The target is a bacterial DUF4926 domain-containing protein.

Target sequence: MELPCDVLLHNSLIGLKGTAGTLVRINEAGYYEVDLTFGDKTHRVMLPIADTVVIEREPQPAGIEADFEIER

Starting antibody Fv, numbered sequentially along each chain: VH: EVQLLESGGGLVQPGGSLRLSCAASGFTFSSYAMSWVRQAPGKGLEWVSSINADGSEIYYADSVKGRFTISRDNSKNTLYLQMNSLRAEDTAVYYCARDSGKGNDVMDELDVWGQGTTVTVSS VL: QAVLTQPASLSASPGASASLTCTLRSGFIVLLWIIYWYQQKPGSPPQYLLRYQTDKYKQQGSGVPSRFSGSKDASANAGILLISGLQSEDEADYYCMIWDHGEEVFGGGTKLTVL

This is the structural model for those sequences.
């Protein structure tokens, strides 16, 4: 897996349910470092590897933003 | 015993420069990220700058970007902060602090703090 | 707008509990963040107390008494430092902090008075 990459995230302890983000780094302390966007702000958060499911996404073409069903 | 000792503070006029040093002992300095955090008189803590263990990642607060330069010399176990174009609002006690995260790209709590060095910017 | 907002002061009696809040600005979701807490006594540098993300992912600082604990109030978008069994030595300034994009972001601090 090459980083950074687009991902879907699941973590029931934190409340992430298929949440889209960008995986930036897998750090040595046992966390995924992920960029999540809320509104127009992007935040870098640390998610524990042991309880976070990460599903790699193929990169989307430029100009496609929200609804995978529509974009398809 | 893990120790951090800041030096280089003093009185300087606006527009002047100072170079702060932080001497580290009692741990493998080259394995830890380091931060500068300042505190103006009677005010709270304000992060200034951080540098990772090998110096390849450097971060600055917007208030100091372009005026301050963080660096480290791992062969001398010393952290530096070059402060240029100083302003009255830079008046503070400057602390150096060790990041507890292990590895070159881990950021976690600031687990060891120095006693601080005082910078006063006044005409 | 400050990213982390703490009340400027709080008072409580010896033996009681104090609940110190650290409220994140709109656009931050407190459940996602590791909240770090520091204590600073007059004339001294800050000292690390603990960090809290969830009950499963938390850490007590070395030598920090168990009467200090972290939690969150998701409805208030706030991290919480709970100090139970207050002692006179707990009188200090308390700061919360988060890491965001390689930056440390501190709250403004709460002065706790024990009287």
């Amino acid at each position: 897996m090459e980083l950074p990459c687009d991902v879907l995230l699941h973590n029931s302890l934190i409340g992430l349910k298929g949440t889209a983000g960008t995986l930036v780094r897998i750090n040595e302390a046992g966390y995924y470092e992920v960029d999540l966007t809320f509104g127009d702000k992007t935040h870098r958060v640390m998610l524990p590897i042991a309880d976070t499911v990460v599903i790699e996404r193929e990169p989307q073409p430029a100009g496609i933003e929200a609804d995978f069903e529509i974009e398809r | 015993e893990v120790q951090l000792l800041e030096s280089g503070g003093g009185l300087v006029q606006p527009g002047g420069s100072l170079r702060l040093s932080c001497a580290a002992s009692g741990f493998t300095f080259s394995s830890y990220a380091m931060s500068w955090v300042r505190q103006a008189p009677g005010k709270g803590l304000e992060w200034v700058s951080s540098i990772n263990a090998d110096g390849s990642e450097i971060y600055y607060a917007d208030s100091v970007k372009g005026r301050f330069t963080i660096s480290r010399d791992n062969s001398k176990n010393t952290l530096y902060l070059q402060m240029n174009s100083l302003r009255a609002e830079d008046t503070a006690v400057y602390y150096c602090a060790r990041d507890s995260g292990k590895g070159n790209d881990v950021m976690d709590e600031l687990d060891v703090w120095g006693q601080g060095t005082t910078v006063t910017v006044s005409s | 707008q400050a990213v982390l907002t703490q009340p400027a002061s709080l008072s409580a009696s010896p033996g009681a509990s104090a609940s110190l809040t650290c409220t994140l600005r709109s656009g931050f979701i407190v459940l996602l963040w590791i909240i770090y807490w520091y204590q600073q006594k007059p004339g001294s540098p800050p000292q690390y107390l603990l960090r809290y993300q969830t009950d499963k992912y938390k850490q007590q600082g070395s030598g920090v008494p168990s009467r200090f604990s972290g939690s969150k109030d998701a409805s208030a978008n706030a991290g919480i430092l709970l100090i139970s069994g207050l002692q006179s030595e707990d009188e200090a300034d308390y700061y919360c902090m988060i890491w965001d994009h390689g930056e440390e972001v501190f709250g403004g601090g709460t002065k706790l008075t024990v009287l």

Every structure and effect on binding described here is a computer prediction, not a laboratory measurement.

The first variant carries light G27L, I29L, D100Y and H101V and, set against the starting template, is a weaker predicted binder. Both CDR-L1 leucines preserve the old contacts. In CDR-L3, however, H101 rests against target H43 and R44, while the smaller valine finds no steady partner. That is a plausible cause, though the swaps are not tested separately.

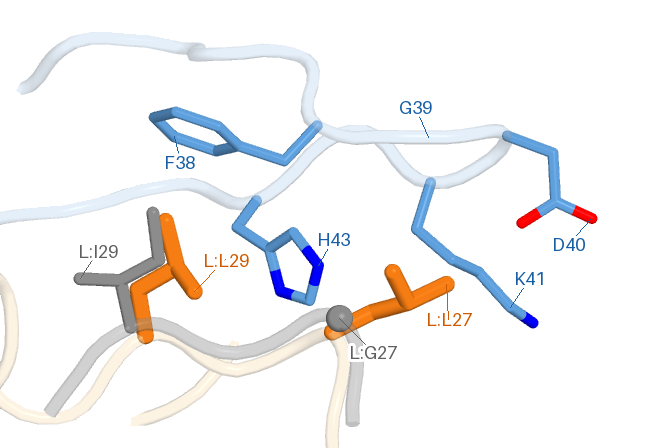
Light G27L and I29L near target F38, G39 and H43, with old side chains in gray, new ones in orange and target residues in blue. Throughout, dashed lines are the polar contacts of just the one model drawn; the text counts only contacts that most of the models share.

Heavy D105N and M107L with light I29V and L32F are expected to render the antibody less potent at binding. The uncharged asparagine in CDR-H3 gives up a salt bridge to target R25, and light V29 only grazes target F38. Light F32 meets the same hydrophobic patch as the leucine (target I14, L16, L36 and F38), where its bulkier ring may fit less well. No single swap can be blamed.

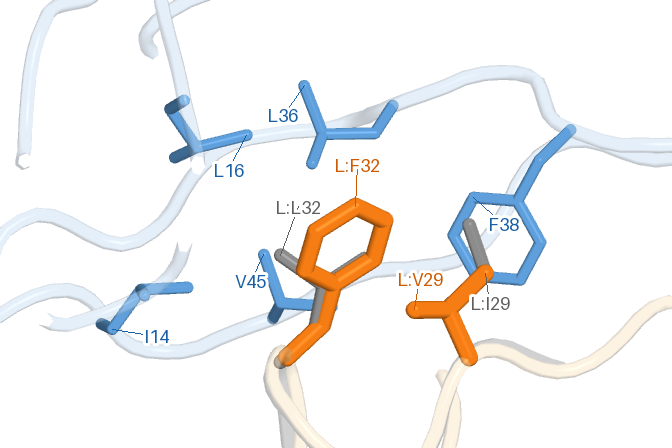
Light L32F and I29V beside target I14, L16, L36 and F38.

The predicted outcome of light G27L with I29V is essentially no change in binding. Position 27 loses its backbone hydrogen bond to target H43, and position 29 trades its hold on target F38 for a faint brush with I70. Neither original contact appears essential, and the template stays as it is.

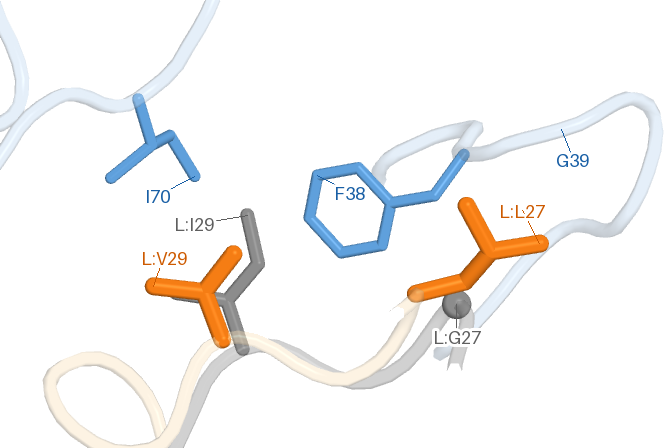
Light G27L and I29V with target F38, G39 and I70.

Introduced alone into CDR-L2, light Q53V is a setback for modelled binding. Glutamine hydrogen-bonds to the backbone of target M46, in a strand. Valine can lean on target P48, but its side chain cannot make that bond. Other contacts go too: light Y57 loses target L13 and its hydrogen bond to D51, and heavy V106 leaves target A29. The glutamine probably helps seat its loop.

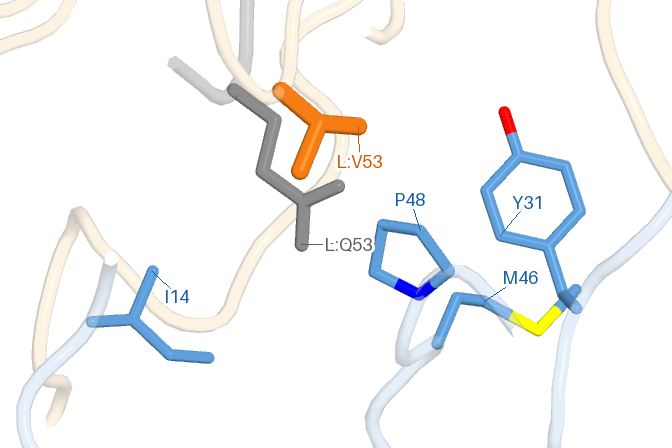
Light Q53V near target Y31, M46 and P48.

Heavy D105F makes for a roughly unchanged binder in the prediction, and is not kept. Aspartate forms a salt bridge with target R25 but also sits near the like charge of target E28. Phenylalanine removes both attraction and repulsion and lies against target R25 and N27, so the gains and losses may cancel.

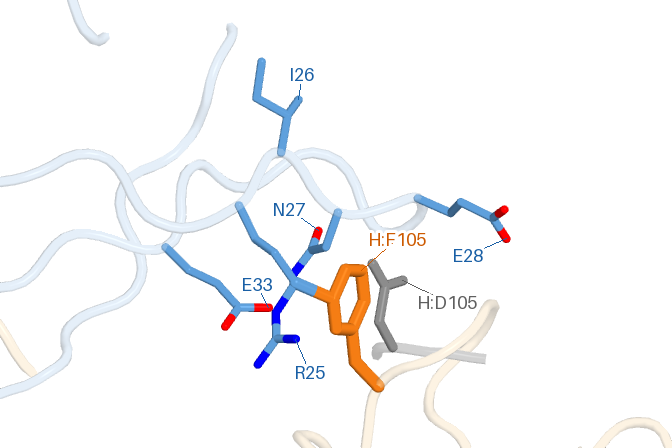
Heavy D105F beside target R25, N27 and E28.

Compared with the template, the variant carrying light G27M and I34V shows a loss of computed affinity. Methionine keeps the backbone bond to target H43 and adds contact with G39. At CDR-L1 position 34, isoleucine reaches target Y31 and M46, whereas valine, one carbon smaller, holds neither. That lost hydrophobic contact is the likelier explanation.

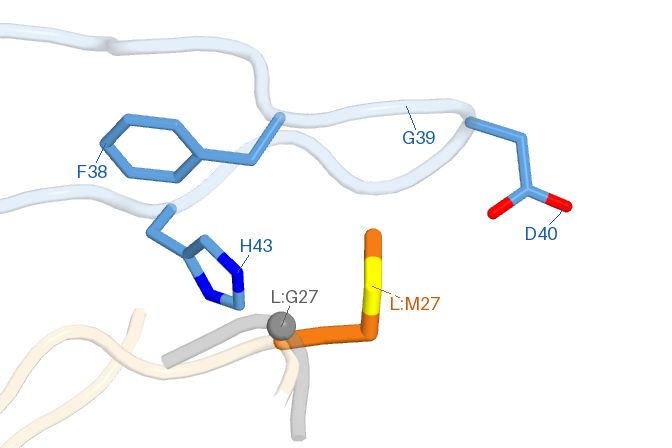
Light G27M near target F38, G39 and H43.

The variant with heavy K102P and M107Y plus light W99K and H101F is predicted to be about equivalent to the template. Proline settles against target E28 and A29, phenylalanine adds target D35 to the histidine's contacts, and light D100 gains a hydrogen bond to target H43. Meanwhile light G27 loses its own bond to that residue, and heavy V106 leaves target A29. The exchange seems even, and the swaps are dropped.

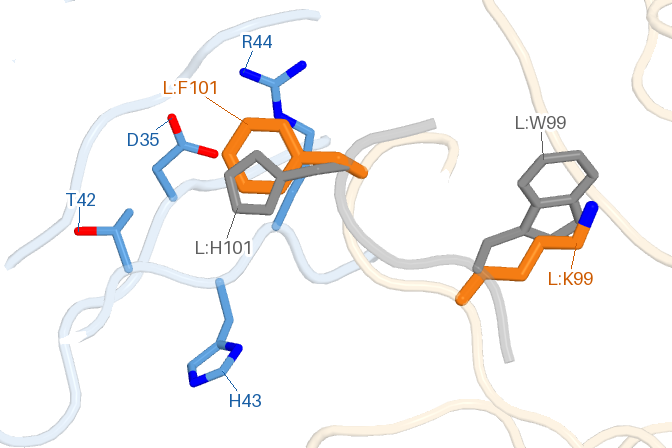
Light H101F and W99K with target D35, H43 and R44.

Heavy K102R and G103K with light W33S and K56H are predicted to render the antibody far less potent at binding. In the template, light W33 lies against target H43 and V45, and light K56 touches target L13 and forms a salt bridge with D51. Removing a large ring and a positive charge there could be costly, but the variant cannot be placed reliably on the target, so its contacts are unknown.

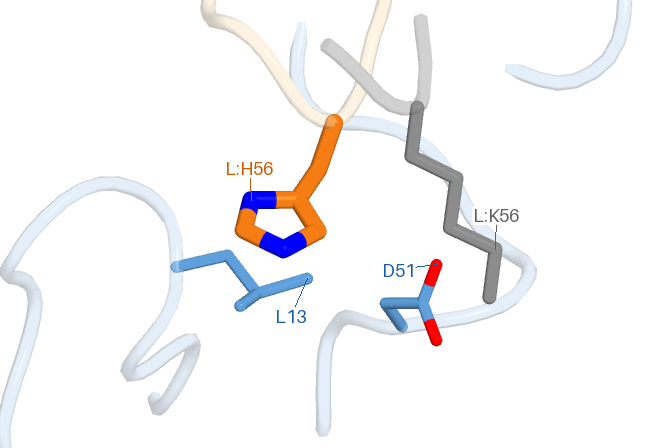
Light K56H beside target L13 and D51.

For heavy K102H alone, the computed outcome is no real change in engagement. Lysine and histidine both merely skim target E28, which suggests that neither contributes much from this CDR-H3 position. The template keeps its lysine.

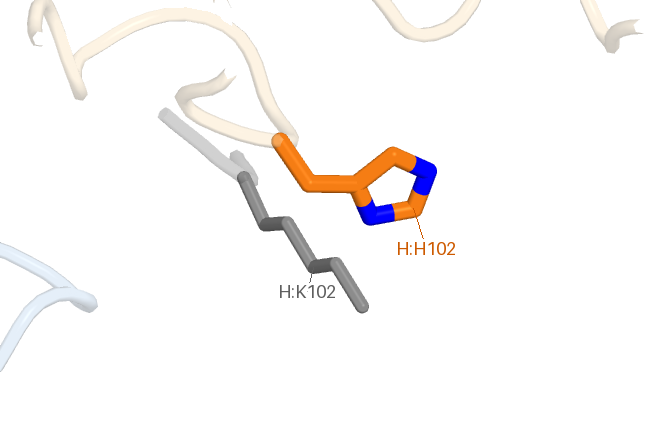
Heavy K102H, with no target residue close enough to be drawn.

Introduced together into CDR-H3, heavy D105Q and D108Y improve predicted binding, and this variant becomes the template. Glutamine exchanges the salt bridge to target R25 for contact with N27 and a hydrogen bond to the E28 backbone. The tyrosine has no steady target partner, so any effect from it may be indirect. Elsewhere, heavy M107 now meets target M46 and light D100 bonds to target H43, while heavy V106 and light G27 and I29 lose contacts.

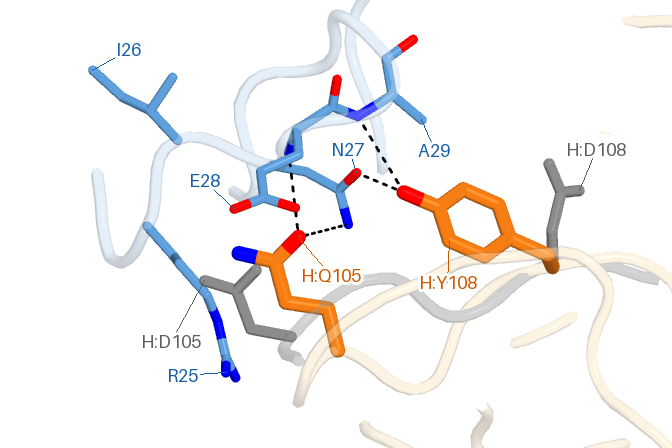
Heavy D105Q and D108Y near target R25, N27 and E28.

Light G27Y, I34M, Y57S and D100H make for a far worse predicted binder than this new template. Methionine keeps target Y31 but loses M46. In CDR-L2, serine bonds to target Y31 but gives up the tyrosine's hydrogen bond to target D51. In CDR-L3, histidine forfeits the aspartate's bonds to target H43 and the R44 backbone. Damage across all three light loops probably adds up.

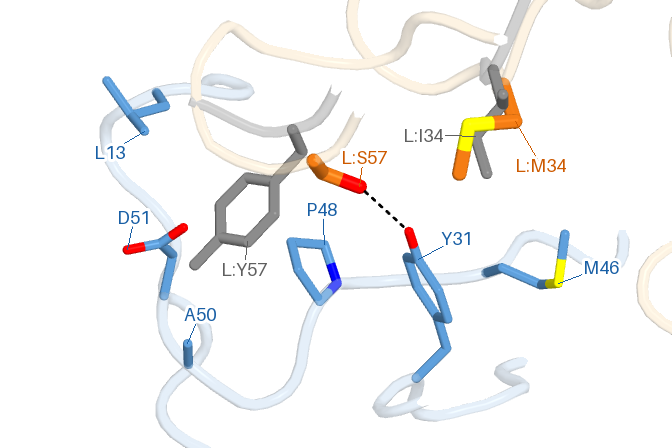
Light Y57S and I34M with target Y31, M46, P48 and D51.

Compared with the template, the variant carrying heavy Q105D shows little change in computed affinity. Aspartate keeps the contact with target N27 and the bond to the E28 backbone, despite that residue's like charge. Glutamine stays in the template, but since undoing that swap makes so little difference, the earlier gain appears to belong to heavy D108Y.

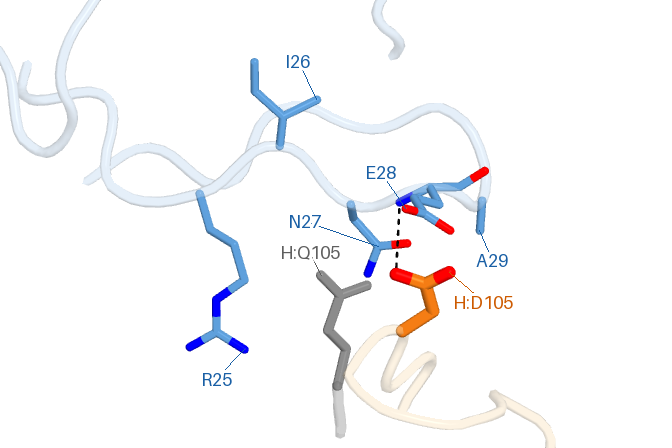
Heavy Q105D beside target R25, N27 and E28.

The light W99A variant is a stronger predicted binder and becomes the template. This CDR-L3 tryptophan only brushes target E33 and R44, so there is little contact to lose. With alanine in its place, nearby light H101 gains contact with target H43. Removing the bulk may let the loop settle more closely against the target strand.

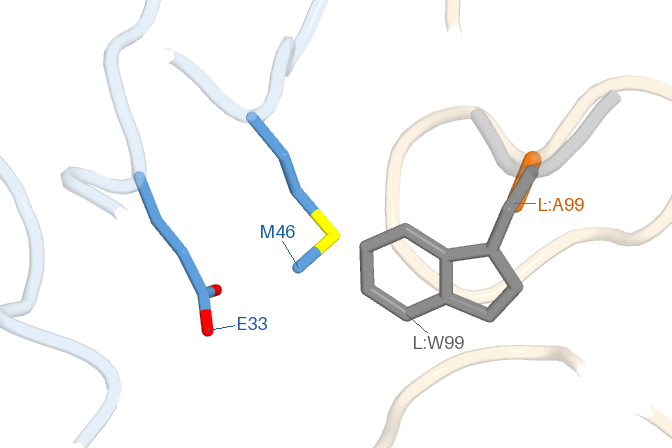
Light W99A near target E33 and M46.

Heavy M107H with light F28N, Y57F and H101F is expected to leave the antibody about equally potent at binding. Heavy H107 loses target Y31 and M46, and light N28 loosens its hold on target H43. Light F57 lacks the hydroxyl that bonds to target D51 but adds contact with A50, and light F101 adds target D35. These aromatic contacts may offset the losses, and the template stands.

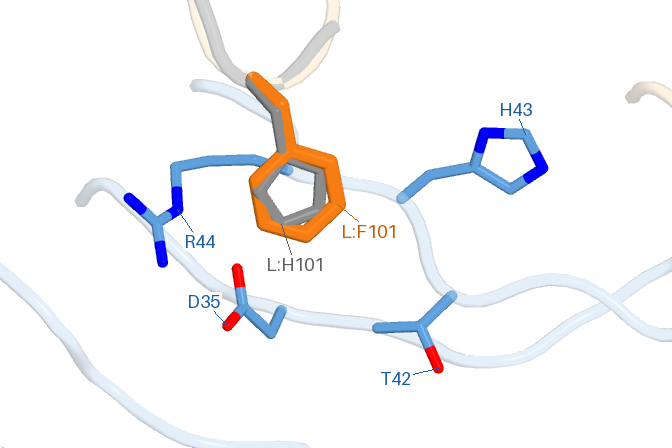
Light H101F with target D35, T42, H43 and R44.

The predicted outcome of heavy E57D and Q105D with light L31E and R51Y is improved engagement, and all four enter the template. In CDR-L1, light L31 touches target I14 and R72, whereas glutamate meets I70 and pairs with R72 in a salt bridge. Neighboring light I29 and L32 pick up target F68, though L32 leaves target I14. At light framework position 51, arginine only grazes target Y31, while tyrosine hydrogen-bonds to it. The heavy swaps largely preserve their contacts, including the CDR-H2 salt bridge to target R25, so the light swaps seem the likelier contributors.

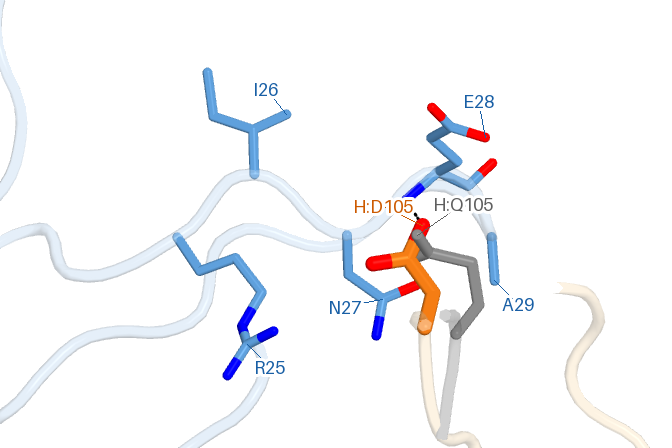
Heavy Q105D near target R25, N27, E28 and A29.

Introduced into this template, light Y51L is about neutral for modelled binding. Leucine loses the hydrogen bond to target Y31 and makes no lasting contact in its place. The tyrosine stays, but its bond is unlikely to explain the previous gain.

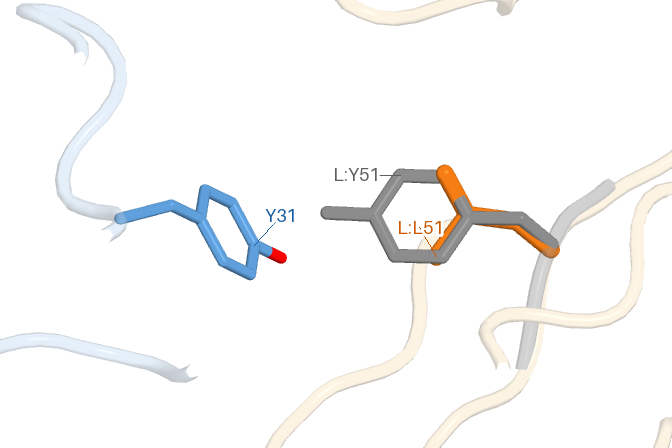
Light Y51L beside target Y31.

Heavy V106E with light E31L, D100E and H101F makes for a far worse binder in the prediction. Light L31 returns to target I14 and loses the R72 salt bridge, and its neighbors let go of target F68. Light E100 still bonds to target H43 but not to the R44 backbone, and light F101 retains only target R44. Heavy E106 keeps its backbone bond to target N27, so the light chain losses look more important, though none is isolated.

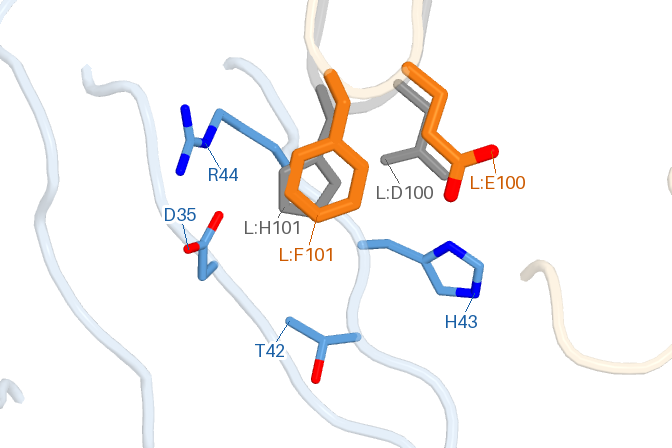
Light H101F and D100E near target T42, H43 and R44.

Compared with the template, the variant carrying heavy V106P shows no appreciable change in predicted affinity, and is not kept. The hydrogen bond to target N27 comes from this position's backbone and survives, which may be why proline is tolerated. Heavy D105 gains a salt bridge to target R25 without evident benefit.

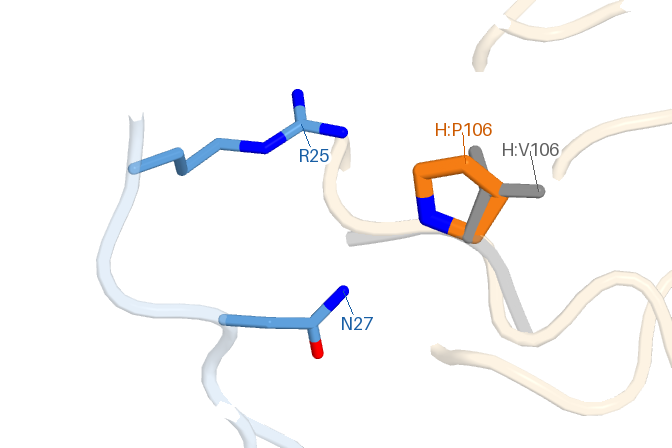
Heavy V106P with target R25 and N27.

The best design overall carries heavy E57D and D108Y with light L31E, R51Y and W99A, and heavy position 105 is back at its original aspartate. It is predicted to bind far better than the start, with a confidently modelled interface.

Final sequence: VH: EVQLLESGGGLVQPGGSLRLSCAASGFTFSSYAMSWVRQAPGKGLEWVSSINADGSDIYYADSVKGRFTISRDNSKNTLYLQMNSLRAEDTAVYYCARDSGKGNDVMYELDVWGQGTTVTVSS VL: QAVLTQPASLSASPGASASLTCTLRSGFIVELWIIYWYQQKPGSPPQYLLYYQTDKYKQQGSGVPSRFSGSKDASANAGILLISGLQSEDEADYYCMIADHGEEVFGGGTKLTVL

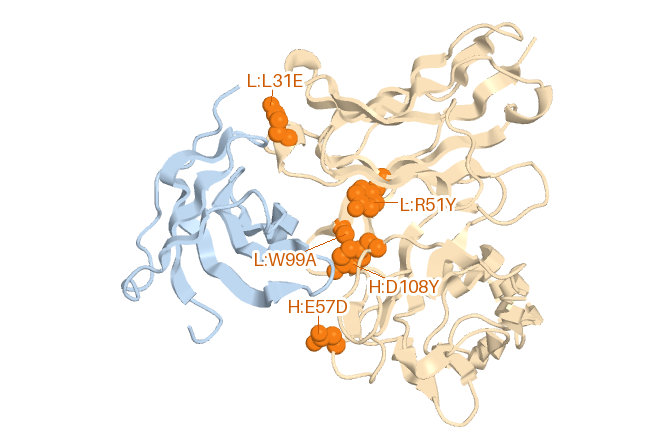
The final complex, with the target in pale blue, the binder in pale orange and side chains that differ from the start as orange spheres.

Against this target, the predictions favor a largely hydrophobic CDR-L1: light L32 against target L16, L36, F38 and F68, light W33 over target F38, H43 and V45, and light I34 reaching target Y31 and M46. Around it they favor matched polar partners, with light Q53 bonding to the target M46 backbone, light D100 to target H43 and the R44 backbone, and acids at light 31 and heavy 57 facing target R72 and R25, respectively. Target D51 is best met by light K56 and an aromatic ring at light 57.

They also favor a small residue at light 99, a ring at light 101, and tyrosine at heavy 108, which joins heavy M107 against target M46 in the final model. Heavy 102, 105 and 106 accept quite different side chains, and a salt bridge from heavy 105 seems optional. The clearest swap to avoid is light Q53V. Shrinking light 33, 34, 57 or 101, or replacing light E31, K56 or D100, also looks risky, although that evidence comes only from combined swaps.